Researcher: The target is a PqqD family protein from Candidatus Gottesmanbacteria: MGWAHHISRGKVMKKITVNKGFVSRKLGKKTMIFDGEKSLLITLNETASEIFKRLLKGEGKEEITLFLKSEYGLNNDTAKRDVDDFLKVLAKENIISIGNKADHG

The starting antibody Fv is: VH: QVQLVQSGAEVKKPGSSVKVSCKASGGIFSISVISWVRQAPGQGLEWMGGILLMLDTTNYAQKFQGRVTITADESTSTAYMELSSLRSEDTAVYYCARAFSLSPPFALDVWGQGTTVTVSS VL: QSVLTQPPSVSEAPRQRVTISCSGSSSKFEDLELNWYQQLPGKAPKLLIYYNDNRPSGVSDRFSGSKSGTSASLAISGLQSEDEADYYCAAEDSSVNAAVFGGGTQLTVL

Modeller: Every structure and effect on binding here is a model's prediction, plausible but unmeasured.

Researcher: The first round is H:S30L/H:M54F, numbering sequentially along each chain, with H: for heavy, L: for light and target residues unprefixed. The serine hydrogen-bonds to T47, the methionine rests against A48 and F86, and both backbones bond to N45. What happens?

Modeller: The pair scores far below the start, which remains the parent. No reliable pose emerges. Losing the serine hydroxyl or crowding position 54 could be responsible, but the two can't be separated.

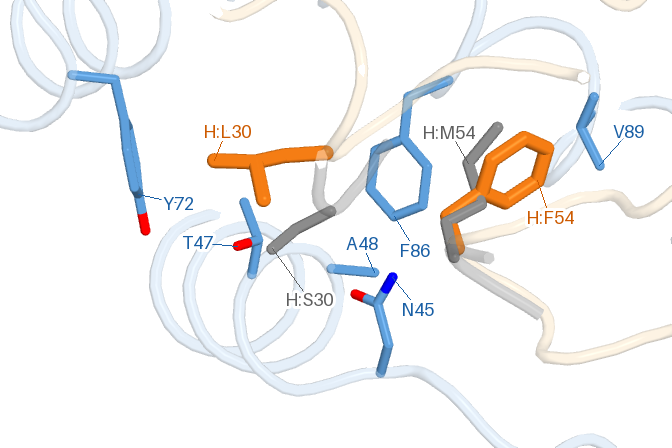
H:S30L/H:M54F near N45, T47, A48 and F86, with old side chains gray, new ones orange and target residues blue. The close-ups each come from a single predicted structure, whose polar contacts are dashed; the description keeps to bonds found in a majority of the models.

Researcher: What about H:M54L alone, at that same contact with A48 and F86?

Modeller: It is predicted to be neutral, so methionine stays. Leucine keeps both contacts and the backbone bond to N45, suggesting that a similarly sized aliphatic residue can do the same job.

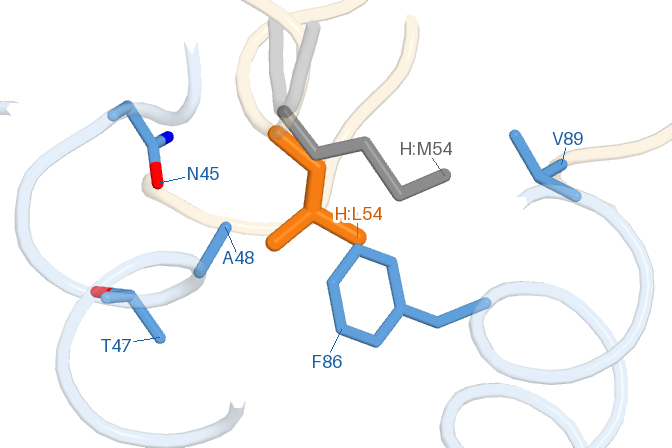
H:M54L beside target N45, A48 and F86.

Researcher: Next door in CDR-H2, H:L55 lies against V89. How does H:L55S fare?

Modeller: It is expected to hurt, and the binder's placement becomes uncertain. A small polar serine probably can't cover the valine as leucine does.

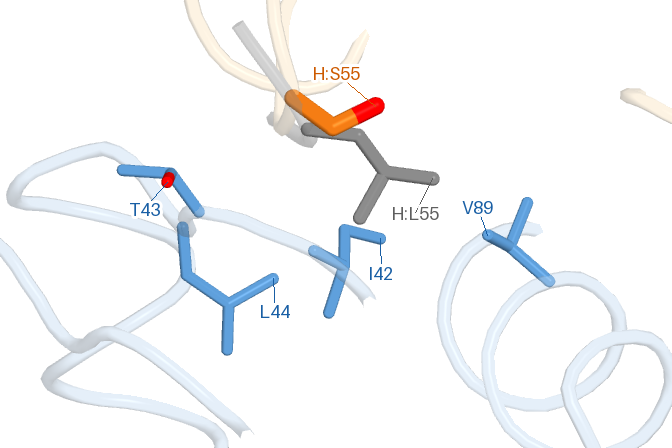
H:L55S with target I42, T43, L44 and V89.

Researcher: And H:L55Q, putting a longer side chain at that V89 contact?

Modeller: That is predicted to be strongly deleterious. There is no dependable pose to inspect, but glutamine has roughly leucine's reach, so the position seems to need nonpolar character.

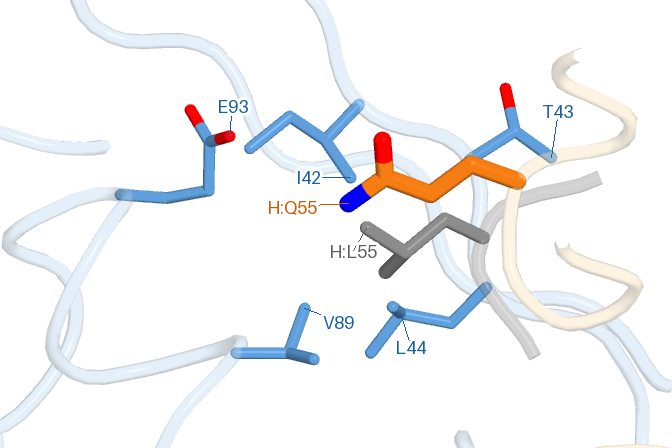
H:L55Q among target I42, L44, V89 and E93.

Researcher: In CDR-H1, H:I28 touches L68, Y72 and L74. What does H:I28W do?

Modeller: It scores level with the parent and isn't kept. Tryptophan holds those contacts and also reaches D82. The patch apparently has room for extra bulk without rewarding it.

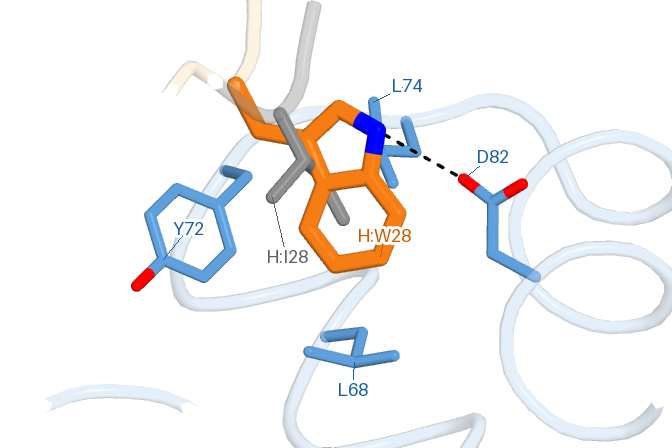
H:I28W against target L68, Y72, L74 and D82.

Researcher: H:L53 hydrogen-bonds to N45 through its backbone. What about H:L53W?

Modeller: This mutation scores below the parent and leaves the pose unresolved. Although the bond doesn't involve the side chain, a bulky indole may disturb the loop that presents it.

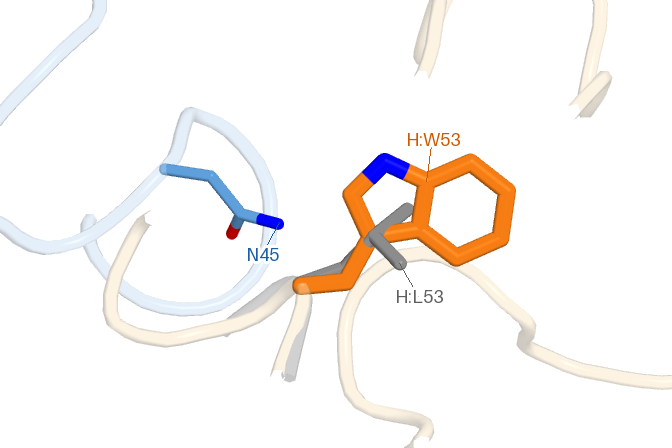
H:L53W next to target N45.

Researcher: Next is H:I31H, where the isoleucine sits against T47 and D82.

Modeller: It is expected to help, and becomes the parent. Histidine keeps T47, touches Y72 and hydrogen-bonds to D82, plausibly a better match for a carboxylate than a hydrocarbon is. Elsewhere, H:M54 gains T47 and H:L55 gains I42 and F86, while H:D56 loses its salt bridge to K30.

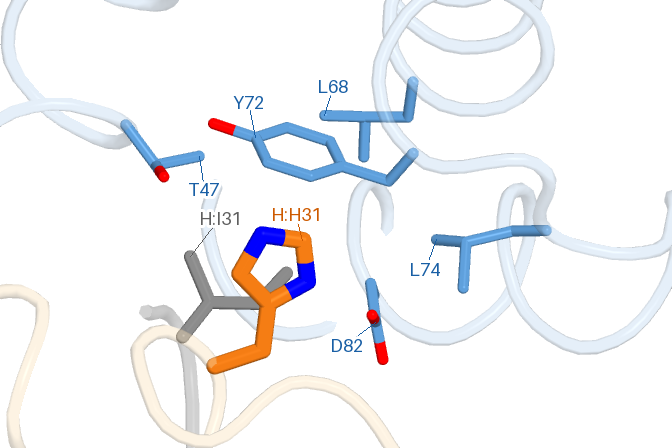
H:I31H with target T47, Y72 and D82.

Researcher: H:M54 now contacts N45, T47, A48 and F86. How does H:M54Y do on this parent?

Modeller: It scores far below, with no trustworthy pose. Since leucine was tolerated earlier, my inference is that a rigid aromatic ring fits poorly in the present arrangement.

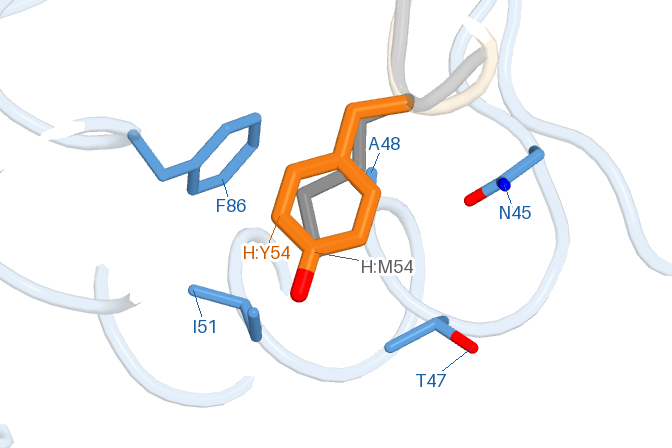
H:M54Y near target N45, T47, A48, I51 and F86.

Researcher: Then H:L55I, with the leucine touching I42, F86 and V89?

Modeller: This is predicted to be beneficial and is carried forward. Isoleucine retains those partners and adds L44, while framework residue H:E74 gains a hydrogen bond to N45. Unlike serine and glutamine it stays nonpolar, and its earlier branch may suit the target's strand better.

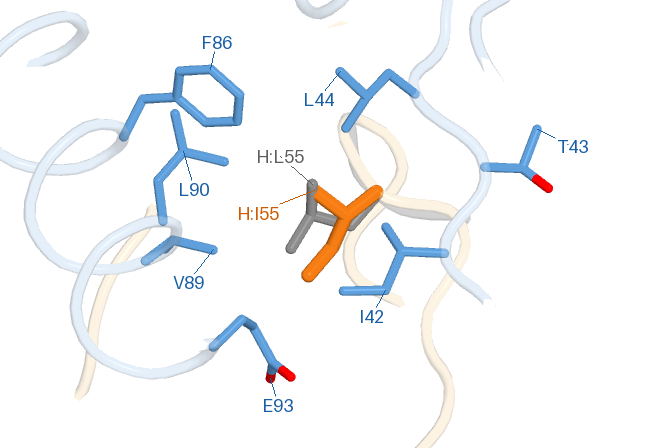
H:L55I among target I42, L44, F86 and V89.

Researcher: The next round combines H:H31L/H:M54Y. The histidine currently bonds to T47 and D82 and touches Y72. The methionine contacts T47, A48 and F86, with its backbone bonded to N45.

Modeller: Together they score above the parent and replace it. The pose shifts: H:L31 settles against A48, I51 and F86, while H:Y54 lies on F86 and V89 and keeps the N45 bond. H:I28 gains L68, A79 and a backbone bond to D82, whereas H:L52 loses V89 and H:I55 loses L44 and F86.

Leucine seems to take over part of methionine's hydrophobic site, letting tyrosine sit elsewhere. That could explain the contrast with H:M54Y alone, but H:L55I has also arrived since, and neither new mutation can be credited separately.

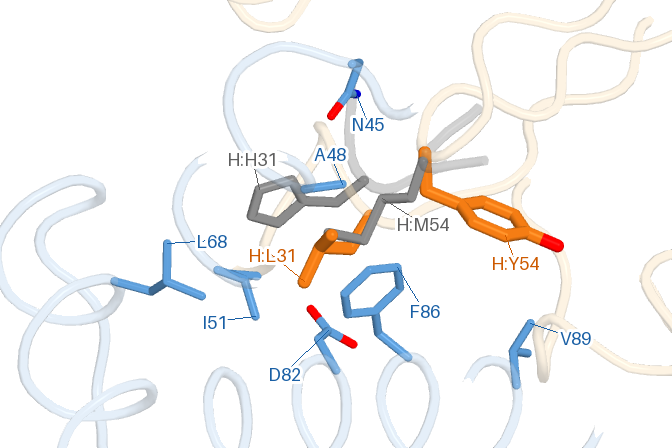
H:H31L/H:M54Y with target N45, A48, I51, F86 and V89.

Researcher: What about H:L31M/H:D56S? The leucine contacts A48, I51 and F86, and the aspartate again forms a salt bridge with K30.

Modeller: The pair is expected to hurt badly. Methionine keeps I51 and F86 but trades A48 for T47, and serine swaps the salt bridge for hydrogen bonds and packing with T43. H:I28 also loses A79 and its D82 bond, and H:S30 stops packing against T47. Either the missing charge or a disturbed CDR-H1 could account for the drop.

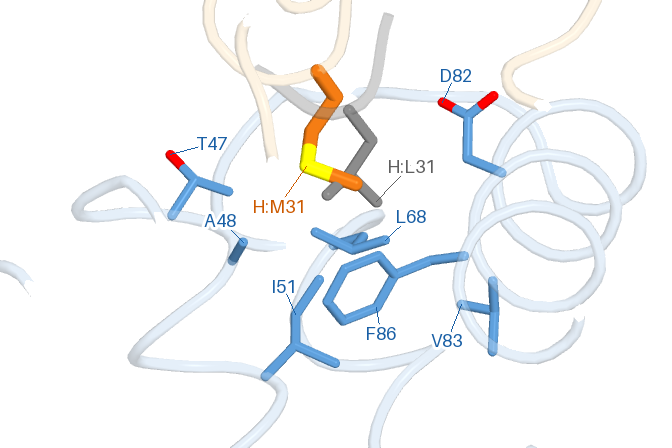
H:L31M near target T47, A48, I51 and F86.

Researcher: In CDR-H3, H:S103 hydrogen-bonds to K92. What does H:S103D give?

Modeller: A design that scores far below the parent. Aspartate forms a salt bridge with K92 and H:L31 gains T47, so the contacts don't explain the result. One possibility is that stripping water from the new charge costs more than the pairing returns.

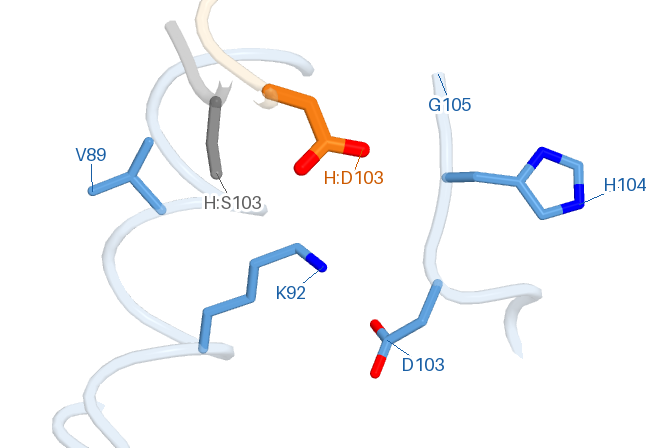
H:S103D with the target's V89, K92, D103, H104 and G105.

Researcher: H:L102 lies across D85, F86 and V89. And H:L102I?

Modeller: It is predicted to be neutral, and leucine stays. Isoleucine keeps D85 and V89 but loses F86, which suggests that particular contact is dispensable here.

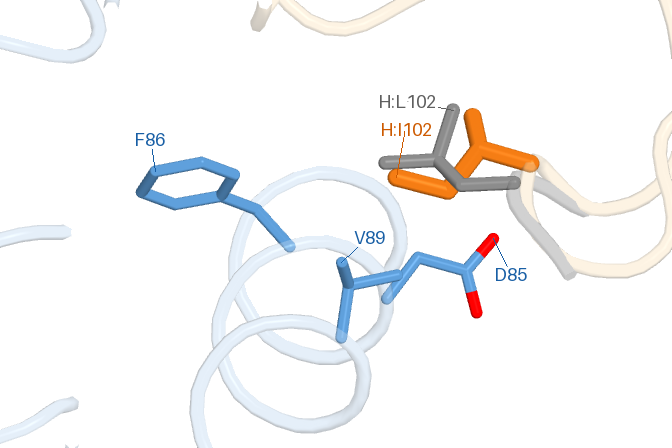
H:L102I beside target D85, F86 and V89.

Researcher: H:S101 only grazes D85. How does H:S101T turn out?

Modeller: It is predicted to be strongly deleterious. Threonine makes no lasting target contact. H:L31 gains T47 and D82, while H:E74 loses its packing with N45 and its bond to the E46 backbone, along with a like-charge approach to E46. The added methyl may reshape the loop and tilt the binder, though that is tentative.

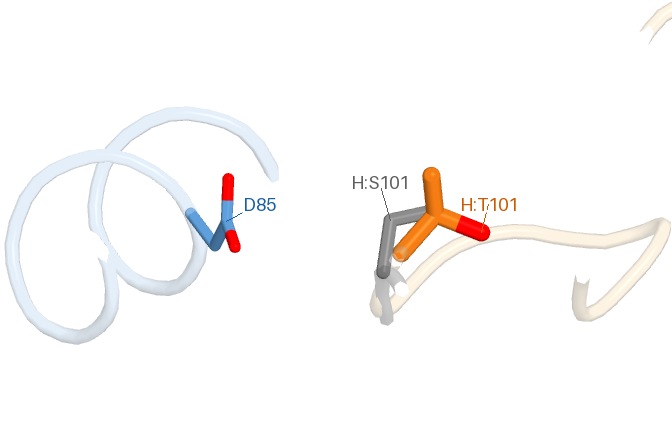
H:S101T next to target D85.

Researcher: In CDR-L3, L:S94 has no persistent contact with the target. What about L:S94G?

Modeller: It scores below the parent. Glycine doesn't engage the target either, so contacts offer no explanation. Extra loop flexibility is only a guess.

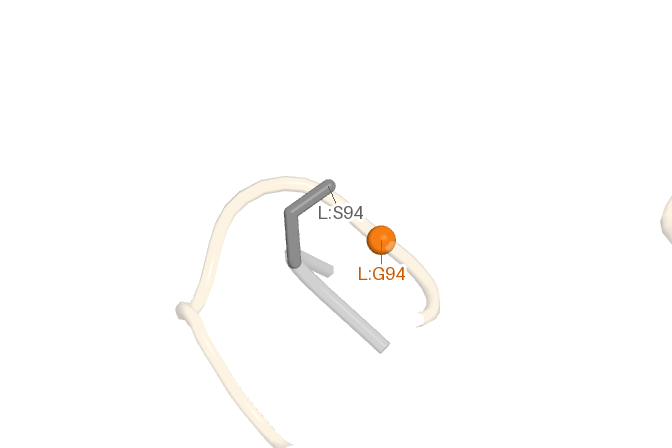
L:S94G, with no target residue near enough to draw.

Researcher: H:I55 now touches just I42. What happens with H:I55L, restoring the starting residue?

Modeller: The reversal is expected to hurt. Leucine also touches I42, and H:L31 gains T47, so no lost contact accounts for it. Isoleucine comes out ahead in both poses, hinting at a preference for its shape or its effect on the loop.

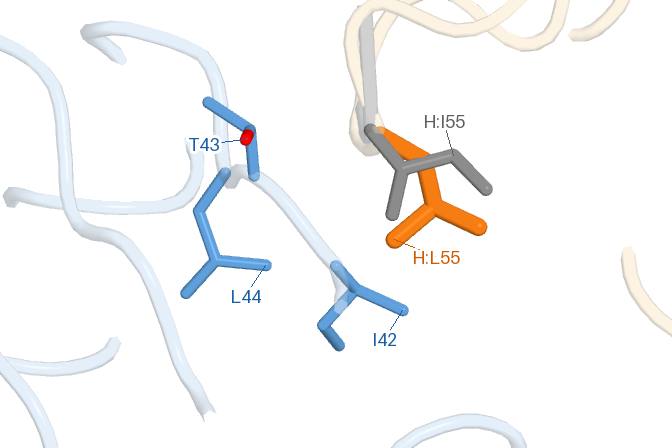
H:I55L with target I42, T43 and L44.

Researcher: Which design is best overall?

Modeller: The one carrying H:I31L/H:M54Y/H:L55I. It scores far above the start and has a confidently predicted interface. Its sequence is: VH: QVQLVQSGAEVKKPGSSVKVSCKASGGIFSLSVISWVRQAPGQGLEWMGGILLYIDTTNYAQKFQGRVTITADESTSTAYMELSSLRSEDTAVYYCARAFSLSPPFALDVWGQGTTVTVSS VL: QSVLTQPPSVSEAPRQRVTISCSGSSSKFEDLELNWYQQLPGKAPKLLIYYNDNRPSGVSDRFSGSKSGTSASLAISGLQSEDEADYYCAAEDSSVNAAVFGGGTQLTVL

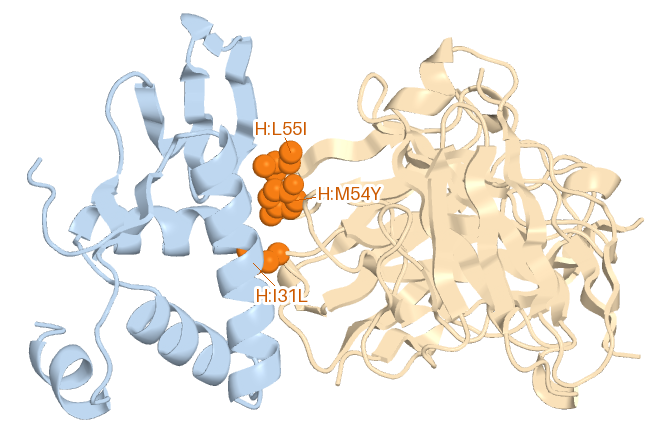
The final complex, with the target pale blue, the binder pale orange and side chains that differ from the start as orange spheres.

Researcher: So what does this target want from a binder?

Modeller: The predictions favor hydrophobic coverage of its helices and the adjoining strand. That means leucine at H:31 against A48, I51 and F86, together with tyrosine at H:54 over F86 and V89, and isoleucine at H:55 on I42. H:I28 covers L68, Y72 and L74, and H:L102 lies over D85, F86 and V89; each of these two positions tolerates the other hydrophobic residue tried.

Around them, the favored design keeps polar anchors. The backbones of H:S30, H:L53 and H:Y54 bond to N45, H:S30 and H:E74 bond to T47, and H:S103 bonds to K92. Salt bridges join H:D56 to K30 and H:R98 to D82.

The predictions disfavor polar residues at H:55, tryptophan at H:53, and an aromatic at H:54 without the accompanying changes at H:31 and H:55. They also argue against H:L31M/H:D56S and for keeping the serines at H:101, H:103 and L:94, even where there is little contact or a salt bridge is on offer.